Interviewer: A phenylalanine in a loop stands out at this mostly helical site on the lysozyme inhibitor LprI-like N-terminal domain-containing protein of Algibacter mikhailovii.

The target is: MCNSENLSMKLTFGLFFLLILNINSQNLSHELEIIEKENQECLDKGKFMFNCSVKYYQENDSLLNIVYNKIERNLNSEEKLKIRESQIEWLELRDKEFKKINSENTGFGNGLDDKMFKYQKKAEFVSERIKYLINEFLKALGE

The starting nanobody, numbered sequentially rather than by an antibody scheme, is: QVQLQESGGGLVQPGGSLRLSCAASGTTSKFNAMGWYRQAPGKERELVAQIMTPFLIKYAESVEGRFTISRDNVKNTLYLQMNSLKPEDTAMYYCRDYWYNSWGQGTQVTVSS

Co-folded model of the target and the binder:
Amino acid sequence: MCNSENLSMKLTFGLFFLLILNINSQNLSHELEIIEKENQECLDKGKFMFNCSVKYYQENDSLLNIVYNKIERNLNSEEKLKIRESQIEWLELRDKEFKKINSENTGFGNGLDDKMFKYQKKAEFVSERIKYLINEFLKALGE
Amino acid sequence: QVQLQESGGGLVQPGGSLRLSCAASGTTSKFNAMGWYRQAPGKERELVAQIMTPFLIKYAESVEGRFTISRDNVKNTLYLQMNSLKPEDTAMYYCRDYWYNSWGQGTQVTVSS
């Protein structure tokens, strides 16, 4: 009876904590899904697609900062140092990748269509970092 | 990354029609910008048609009005409908994915009487 009640309480507490962290992760992933859906809806209008692409990039860049700050606030001092160093390293990779994207011969000329395509690629590069950071938040839960 | 496989080439008489297909598999981008290129012996590879979005389609001047590019996003397949074929359309035709800068192996189109 004592062992059964103790095990049930520990399992209930652990499940409740996992549910709270999953809700936060689901909310962050939902914000990214909204940004992706709005980008597609903007492009599907067939007008001002360059503006769609600039907005899509800016929203991903803004969400990255939000996600990073939320994760950092929930980490201990050692973990904060690690995520900060990871983010600095990623920013260097981003700058290198954006240089590469900017210099690409896309096959779409050198006007707004080319710039639009490059903004979409930059946005997806940032989006992949957001997804990575969200996953690390869940991983920290399991440690 | 994406793997591309062209099909539908062959021998056809002048004035005839062919429909090329390019099946895409593996990791595809959400943007799905794709195109058709061709290369005749001794010549450089040239753009035939490209689709960035359903609203942003471009054709080479030599094929405009005769060729139609389209994409089926459910099947992940790019098409090139080629009508009123001419001997100068004879070439190896290649599919390109712009996001990954990936190419298929090509399909031969030969227009000869």

How do they meet?

Designer: All structures and outcomes here are computed, with no binder made or tested. That phenylalanine, F108, forms a hydrophobic surface with the target's L43, M49, M116 and F117, bordered by acidic E36, D113 and E124. All three binder CDR loops reach the site.

Interviewer: How does the mutant with Q50->E, F55->Y and L56->G stack up against the start?

Designer: Far behind it in prediction, with no reliable placement. Originally, these CDR2 residues touch the target's G107 and F108, D44 and G46, and M49, D113 and M116, respectively. Their effects cannot be separated.

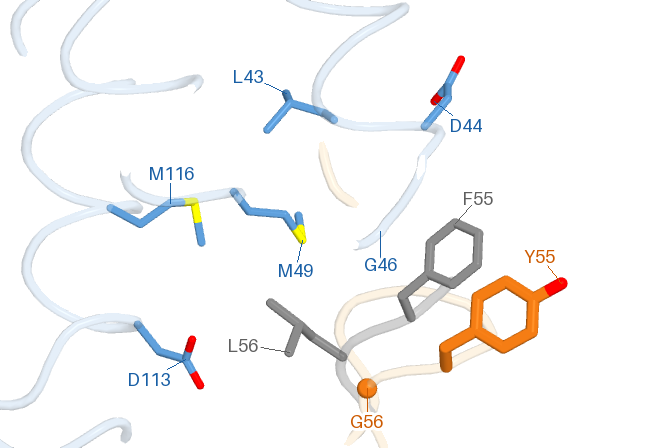
F55->Y and L56->G near target D44, M49 and M116, with old side chains gray, new ones orange and target residues blue. Each close-up shows one of several predicted models, with close polar atoms joined by dashes; the text goes by what most predictions agree on, which may be fewer bonds.

Interviewer: Were the binder to carry Y98->W, how would it fare?

Designer: Likely far worse. The CDR3 tyrosine rests against the target's T106, F108 and F117, while the mutant finds no convincing fit. Tryptophan may be too bulky there.

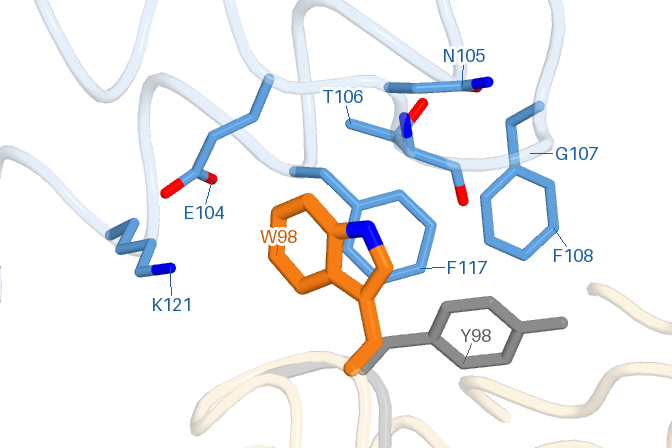
Y98->W near target T106, F108 and F117.

Interviewer: Evaluate T53->F, L56->K and Y98->L together.

Designer: They probably underperform the start. Binder F53 extends from the target's M49 to L43 and M116, and K56 forms a salt bridge with D113 but leaves M116. L98 only grazes the surface tyrosine covered, which may offset the gains.

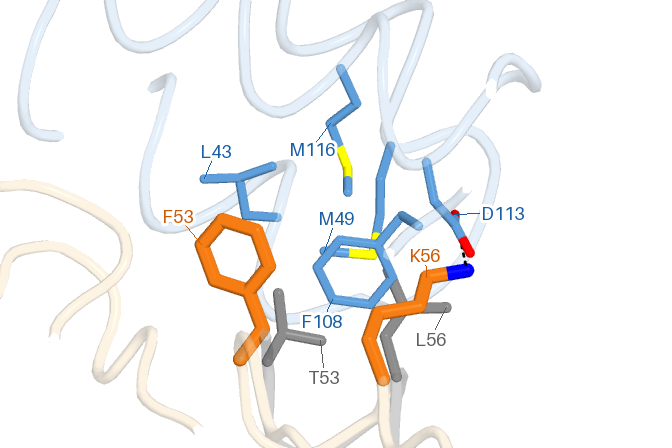
L56->K and T53->F near target L43, M49 and D113.

Interviewer: What is the expected affinity change for F31->N?

Designer: A large predicted decrease. This CDR1 phenylalanine lies against the target's L43, M116, F117 and Q120, whereas asparagine just brushes F117. A small polar group seems poorly suited to that greasy patch.

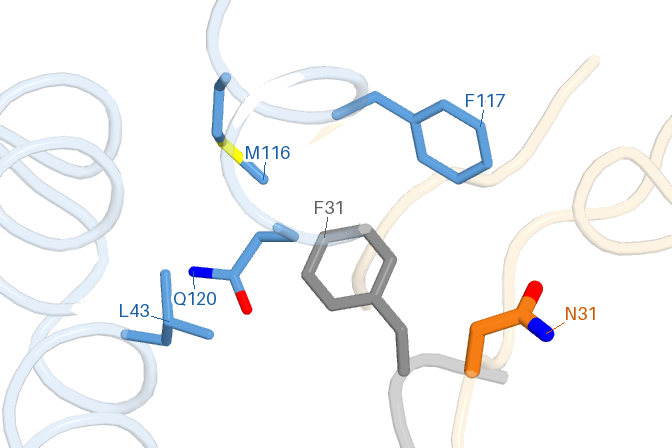
F31->N near target L43, M116, F117 and Q120.

Interviewer: Where does W99->K stand against the running best?

Designer: Far behind, as modelled. The CDR3 tryptophan spans the target's F117, Q120, K121 and E124, with a backbone hydrogen bond to K121. Lysine yields no dependable complex, suggesting that a charge near E124 cannot replace the broad ring.

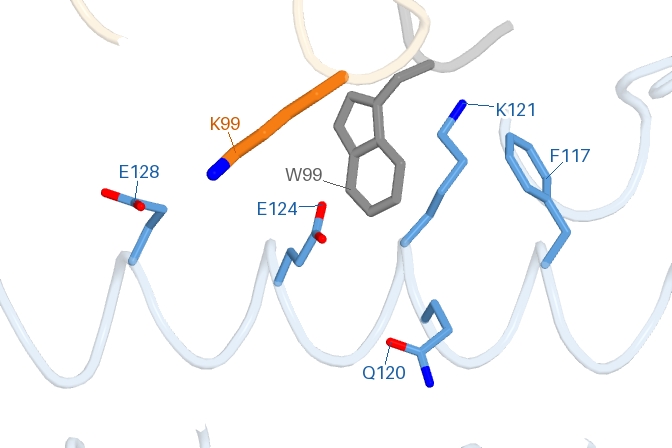
W99->K near target F117, K121 and E124.

Interviewer: How would W99->I fare?

Designer: Likely far worse too, with its placement uncertain. Isoleucine is hydrophobic, but presumably too small to cover the target helix from F117 to E124.

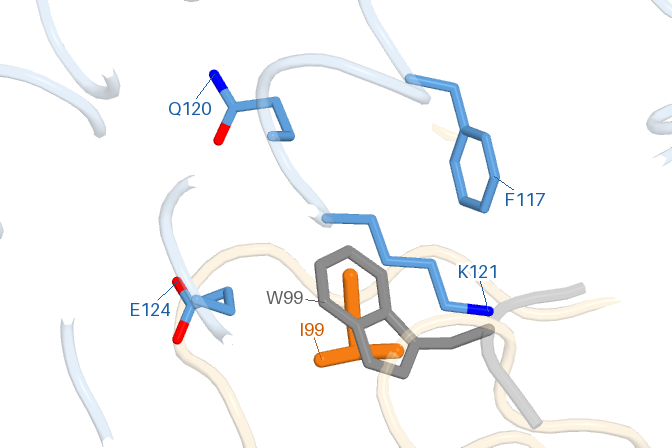
W99->I near target F117, Q120, K121 and E124.

Interviewer: Assess M52->F, T53->I and F55->V.

Designer: This mutant probably underperforms by a wide margin. The original residues meet the target's F108, D113, M116, M49, D44 and G46. No trustworthy arrangement emerges afterwards, so contacts cannot identify the cause.

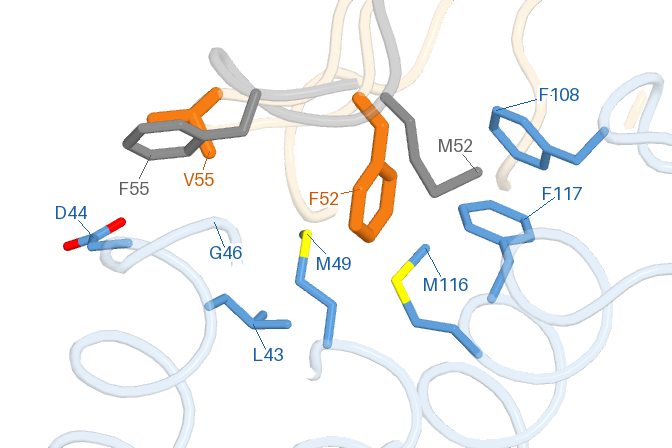
M52->F and F55->V near target D44, F108 and M116.

Interviewer: What should F31->M, L56->Y and Y98->F do to affinity?

Designer: An increase is predicted, making this the running best. Binder Y56 trades leucine's contact with target M116 for G46 and a hydrogen bond to D113, which also gains a salt bridge from binder K58. M31 keeps the target's M116, F117 and Q120 but loses L43, while F98 keeps F108 and F117 but loses T106. No substitution earns the credit alone.

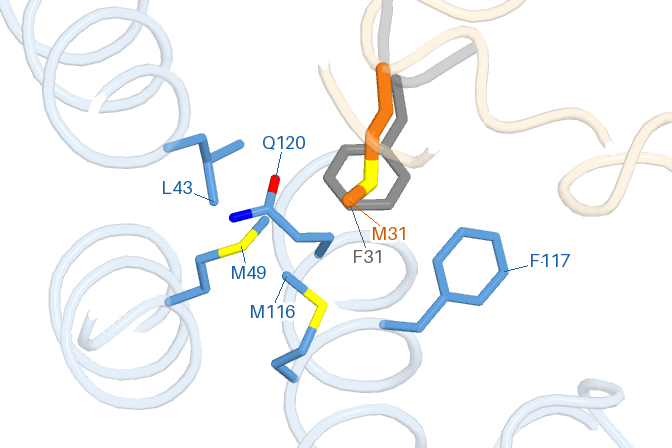
F31->M near target L43, M116, F117 and Q120.

Interviewer: How does Y56->F compare with that new running best?

Designer: It is predicted to fall far behind. The ring still meets the target's M49 and D113, but the G46 contact and the hydrogen bond to D113 disappear. Binder K30 also switches from target E36 to E124. Since only a hydroxyl is removed, its hydrogen bond probably matters.

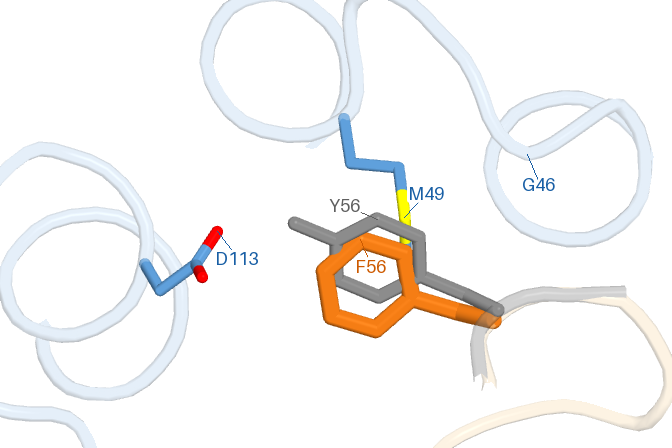
Y56->F near target G46, M49 and D113.

Interviewer: And were the binder to carry F55->G?

Designer: Likely better, and the substitution is carried forward. Phenylalanine leans on the target's D44, while glycine only skims D44, K45 and G46. Binder T53 gains a hydrogen bond to the target's L43 backbone, and K30 adds a salt bridge to E124. Glycine's flexibility may let CDR2 settle more comfortably.

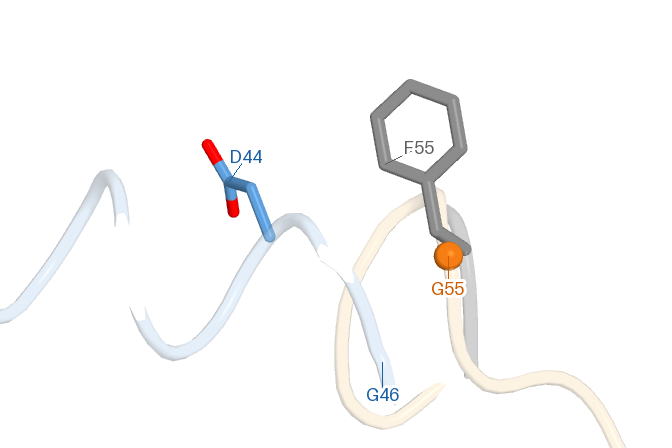
F55->G near target D44 and G46.

Interviewer: Evaluate K30->N, T53->F and G55->A against that design.

Designer: They probably underperform it badly. Binder N30 loses the salt bridges to target E36 and E124. F53 reaches the target's M49 and M116 but gives up the L43 hydrogen bond, and A55 remains peripheral. Added hydrophobic contact apparently fails to compensate.

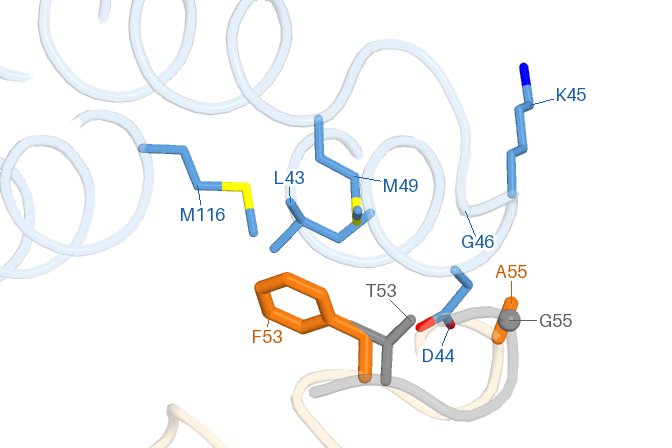
T53->F and G55->A near target L43, D44, M49 and M116.

Interviewer: What affinity change is expected from F98->M?

Designer: A large computed decrease. Phenylalanine touches both F108 and F117 of the target, while methionine meets G107 and F108. A rigid ring plausibly fits that aromatic pair better than a flexible chain.

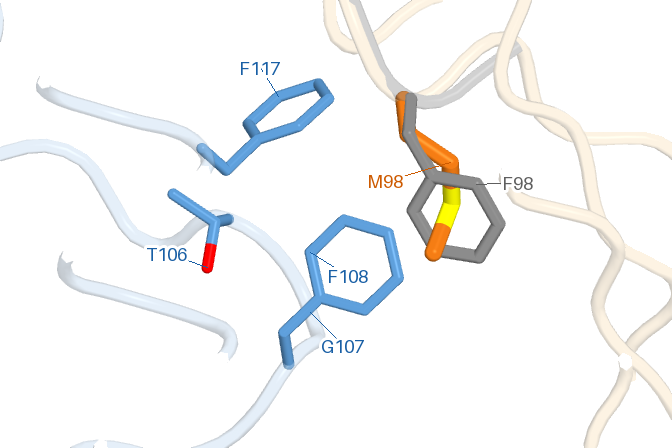
F98->M near target G107, F108 and F117.

Interviewer: How do K30->R, Y56->S and F98->R stack up?

Designer: Far behind in prediction, without a credible bound structure. Serine may be too short for tyrosine's hydrogen bond to target D113, and R98 would bring charge against the target's F108 and F117. Neither explanation is isolated here.

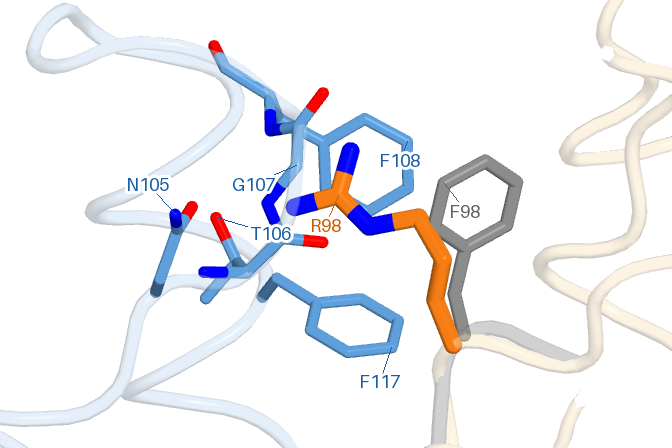
F98->R near target F108 and F117, with the mutant laid onto the earlier design's pose.

Interviewer: How would the binder fare with M52->F alone?

Designer: Likely worse. Phenylalanine keeps methionine's contacts with the target's F108 and M116 and adds M49, but binder K30 loses its salt bridge to E124. The stiffer side chain may shift the binder's seating.

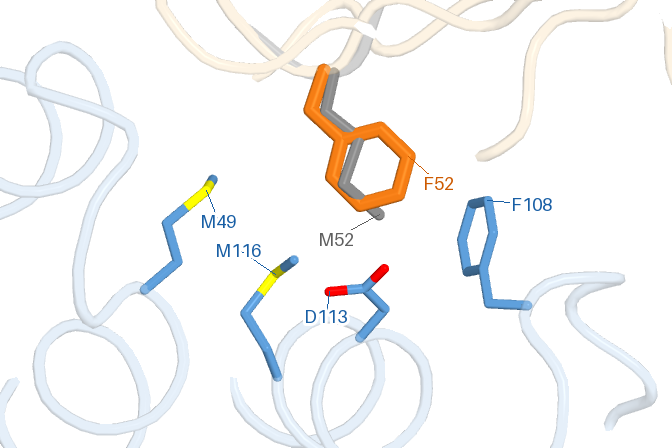
M52->F near target M49, F108 and M116.

Interviewer: Weigh up G55->A, Y56->R and F98->L.

Designer: The mutant probably falls far short of the running best. Binder R56 replaces the hydrogen bond to target D113 with a salt bridge, L98 still meets F108 and F117, and A55 makes little contact. However, binder T53 loses its hold on target L43, and K30 loses E124, which may contribute.

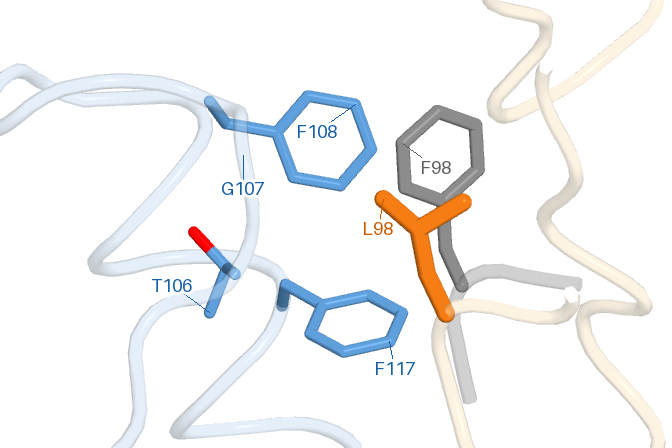
F98->L near target F108 and F117.

Interviewer: What is the expected effect of K30->N by itself?

Designer: A decrease in predicted affinity. Lysine's salt bridges to the target's E36 and E124 give way to a hydrogen bond with E124. Positive charge seems useful here despite the target's nearby K131.

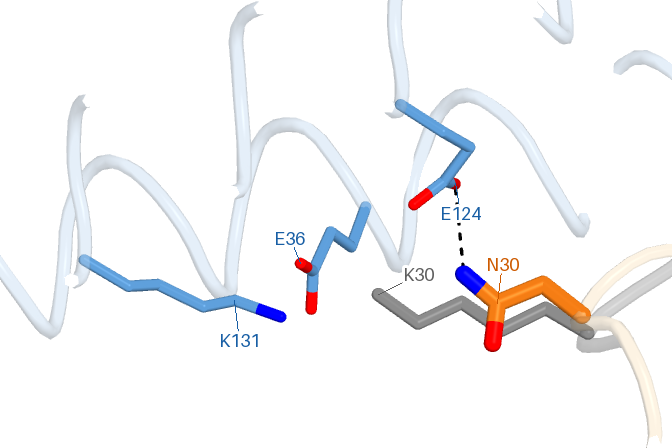
K30->N near target E36, E124 and K131.

Interviewer: Where do G55->L, R96->G and F98->M leave the binder?

Designer: Far behind the running best, as modelled. Binder L55 presses against target K45, and G96 loses arginine's light touch on N105, T106 and G107. M98 retains the target's F108 and F117 here, so the contacts explain little, though that substitution is also unfavorable alone.

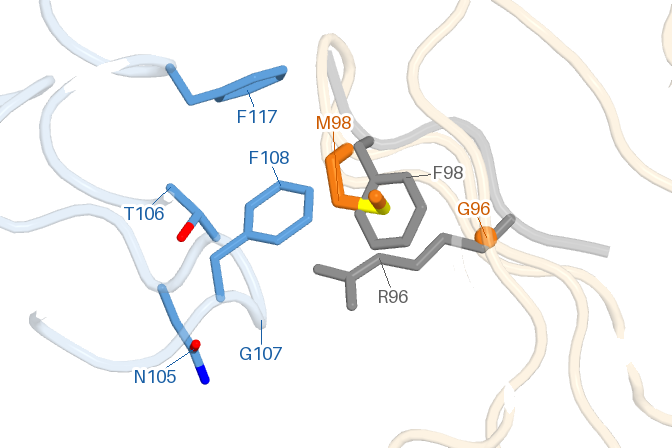
F98->M and R96->G near target N105, T106, F108 and F117.

Interviewer: Which design comes out best overall?

Designer: The one carrying F31->M, F55->G, L56->Y and Y98->F. It is predicted to bind far better than the start, with a confidently modelled interface.

Its sequence is: QVQLQESGGGLVQPGGSLRLSCAASGTTSKMNAMGWYRQAPGKERELVAQIMTPGYIKYAESVEGRFTISRDNVKNTLYLQMNSLKPEDTAMYYCRDFWYNSWGQGTQVTVSS

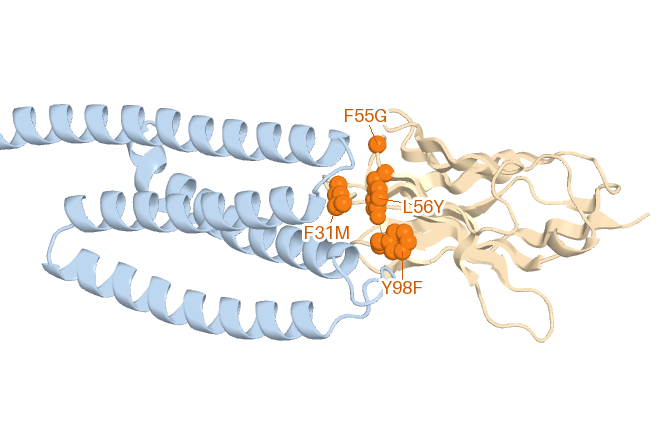
The final complex, with the target pale blue, the binder pale orange and side chains that differ from the start as orange spheres.

Interviewer: What does this target want from a binder?

Designer: The predictions favor well-fitted hydrophobic side chains over the target's F108, M116 and F117: a broad tryptophan at binder position 99, phenylalanine at 98, and methionines at 31 and 52. Around them, they favor polar partners, with binder Y56 and K58 engaging target D113, K30 pairing with E36 and E124, and T53 bonding to the L43 backbone, apparently helped by glycine at 55.

They disfavor asparagine at 30 or 31, phenylalanine at 52, removing the hydroxyl at 56, tryptophan or methionine at 98, and lysine or isoleucine at 99. Extra bulk appears to offer little when it costs the surrounding hydrogen bonds or salt bridges.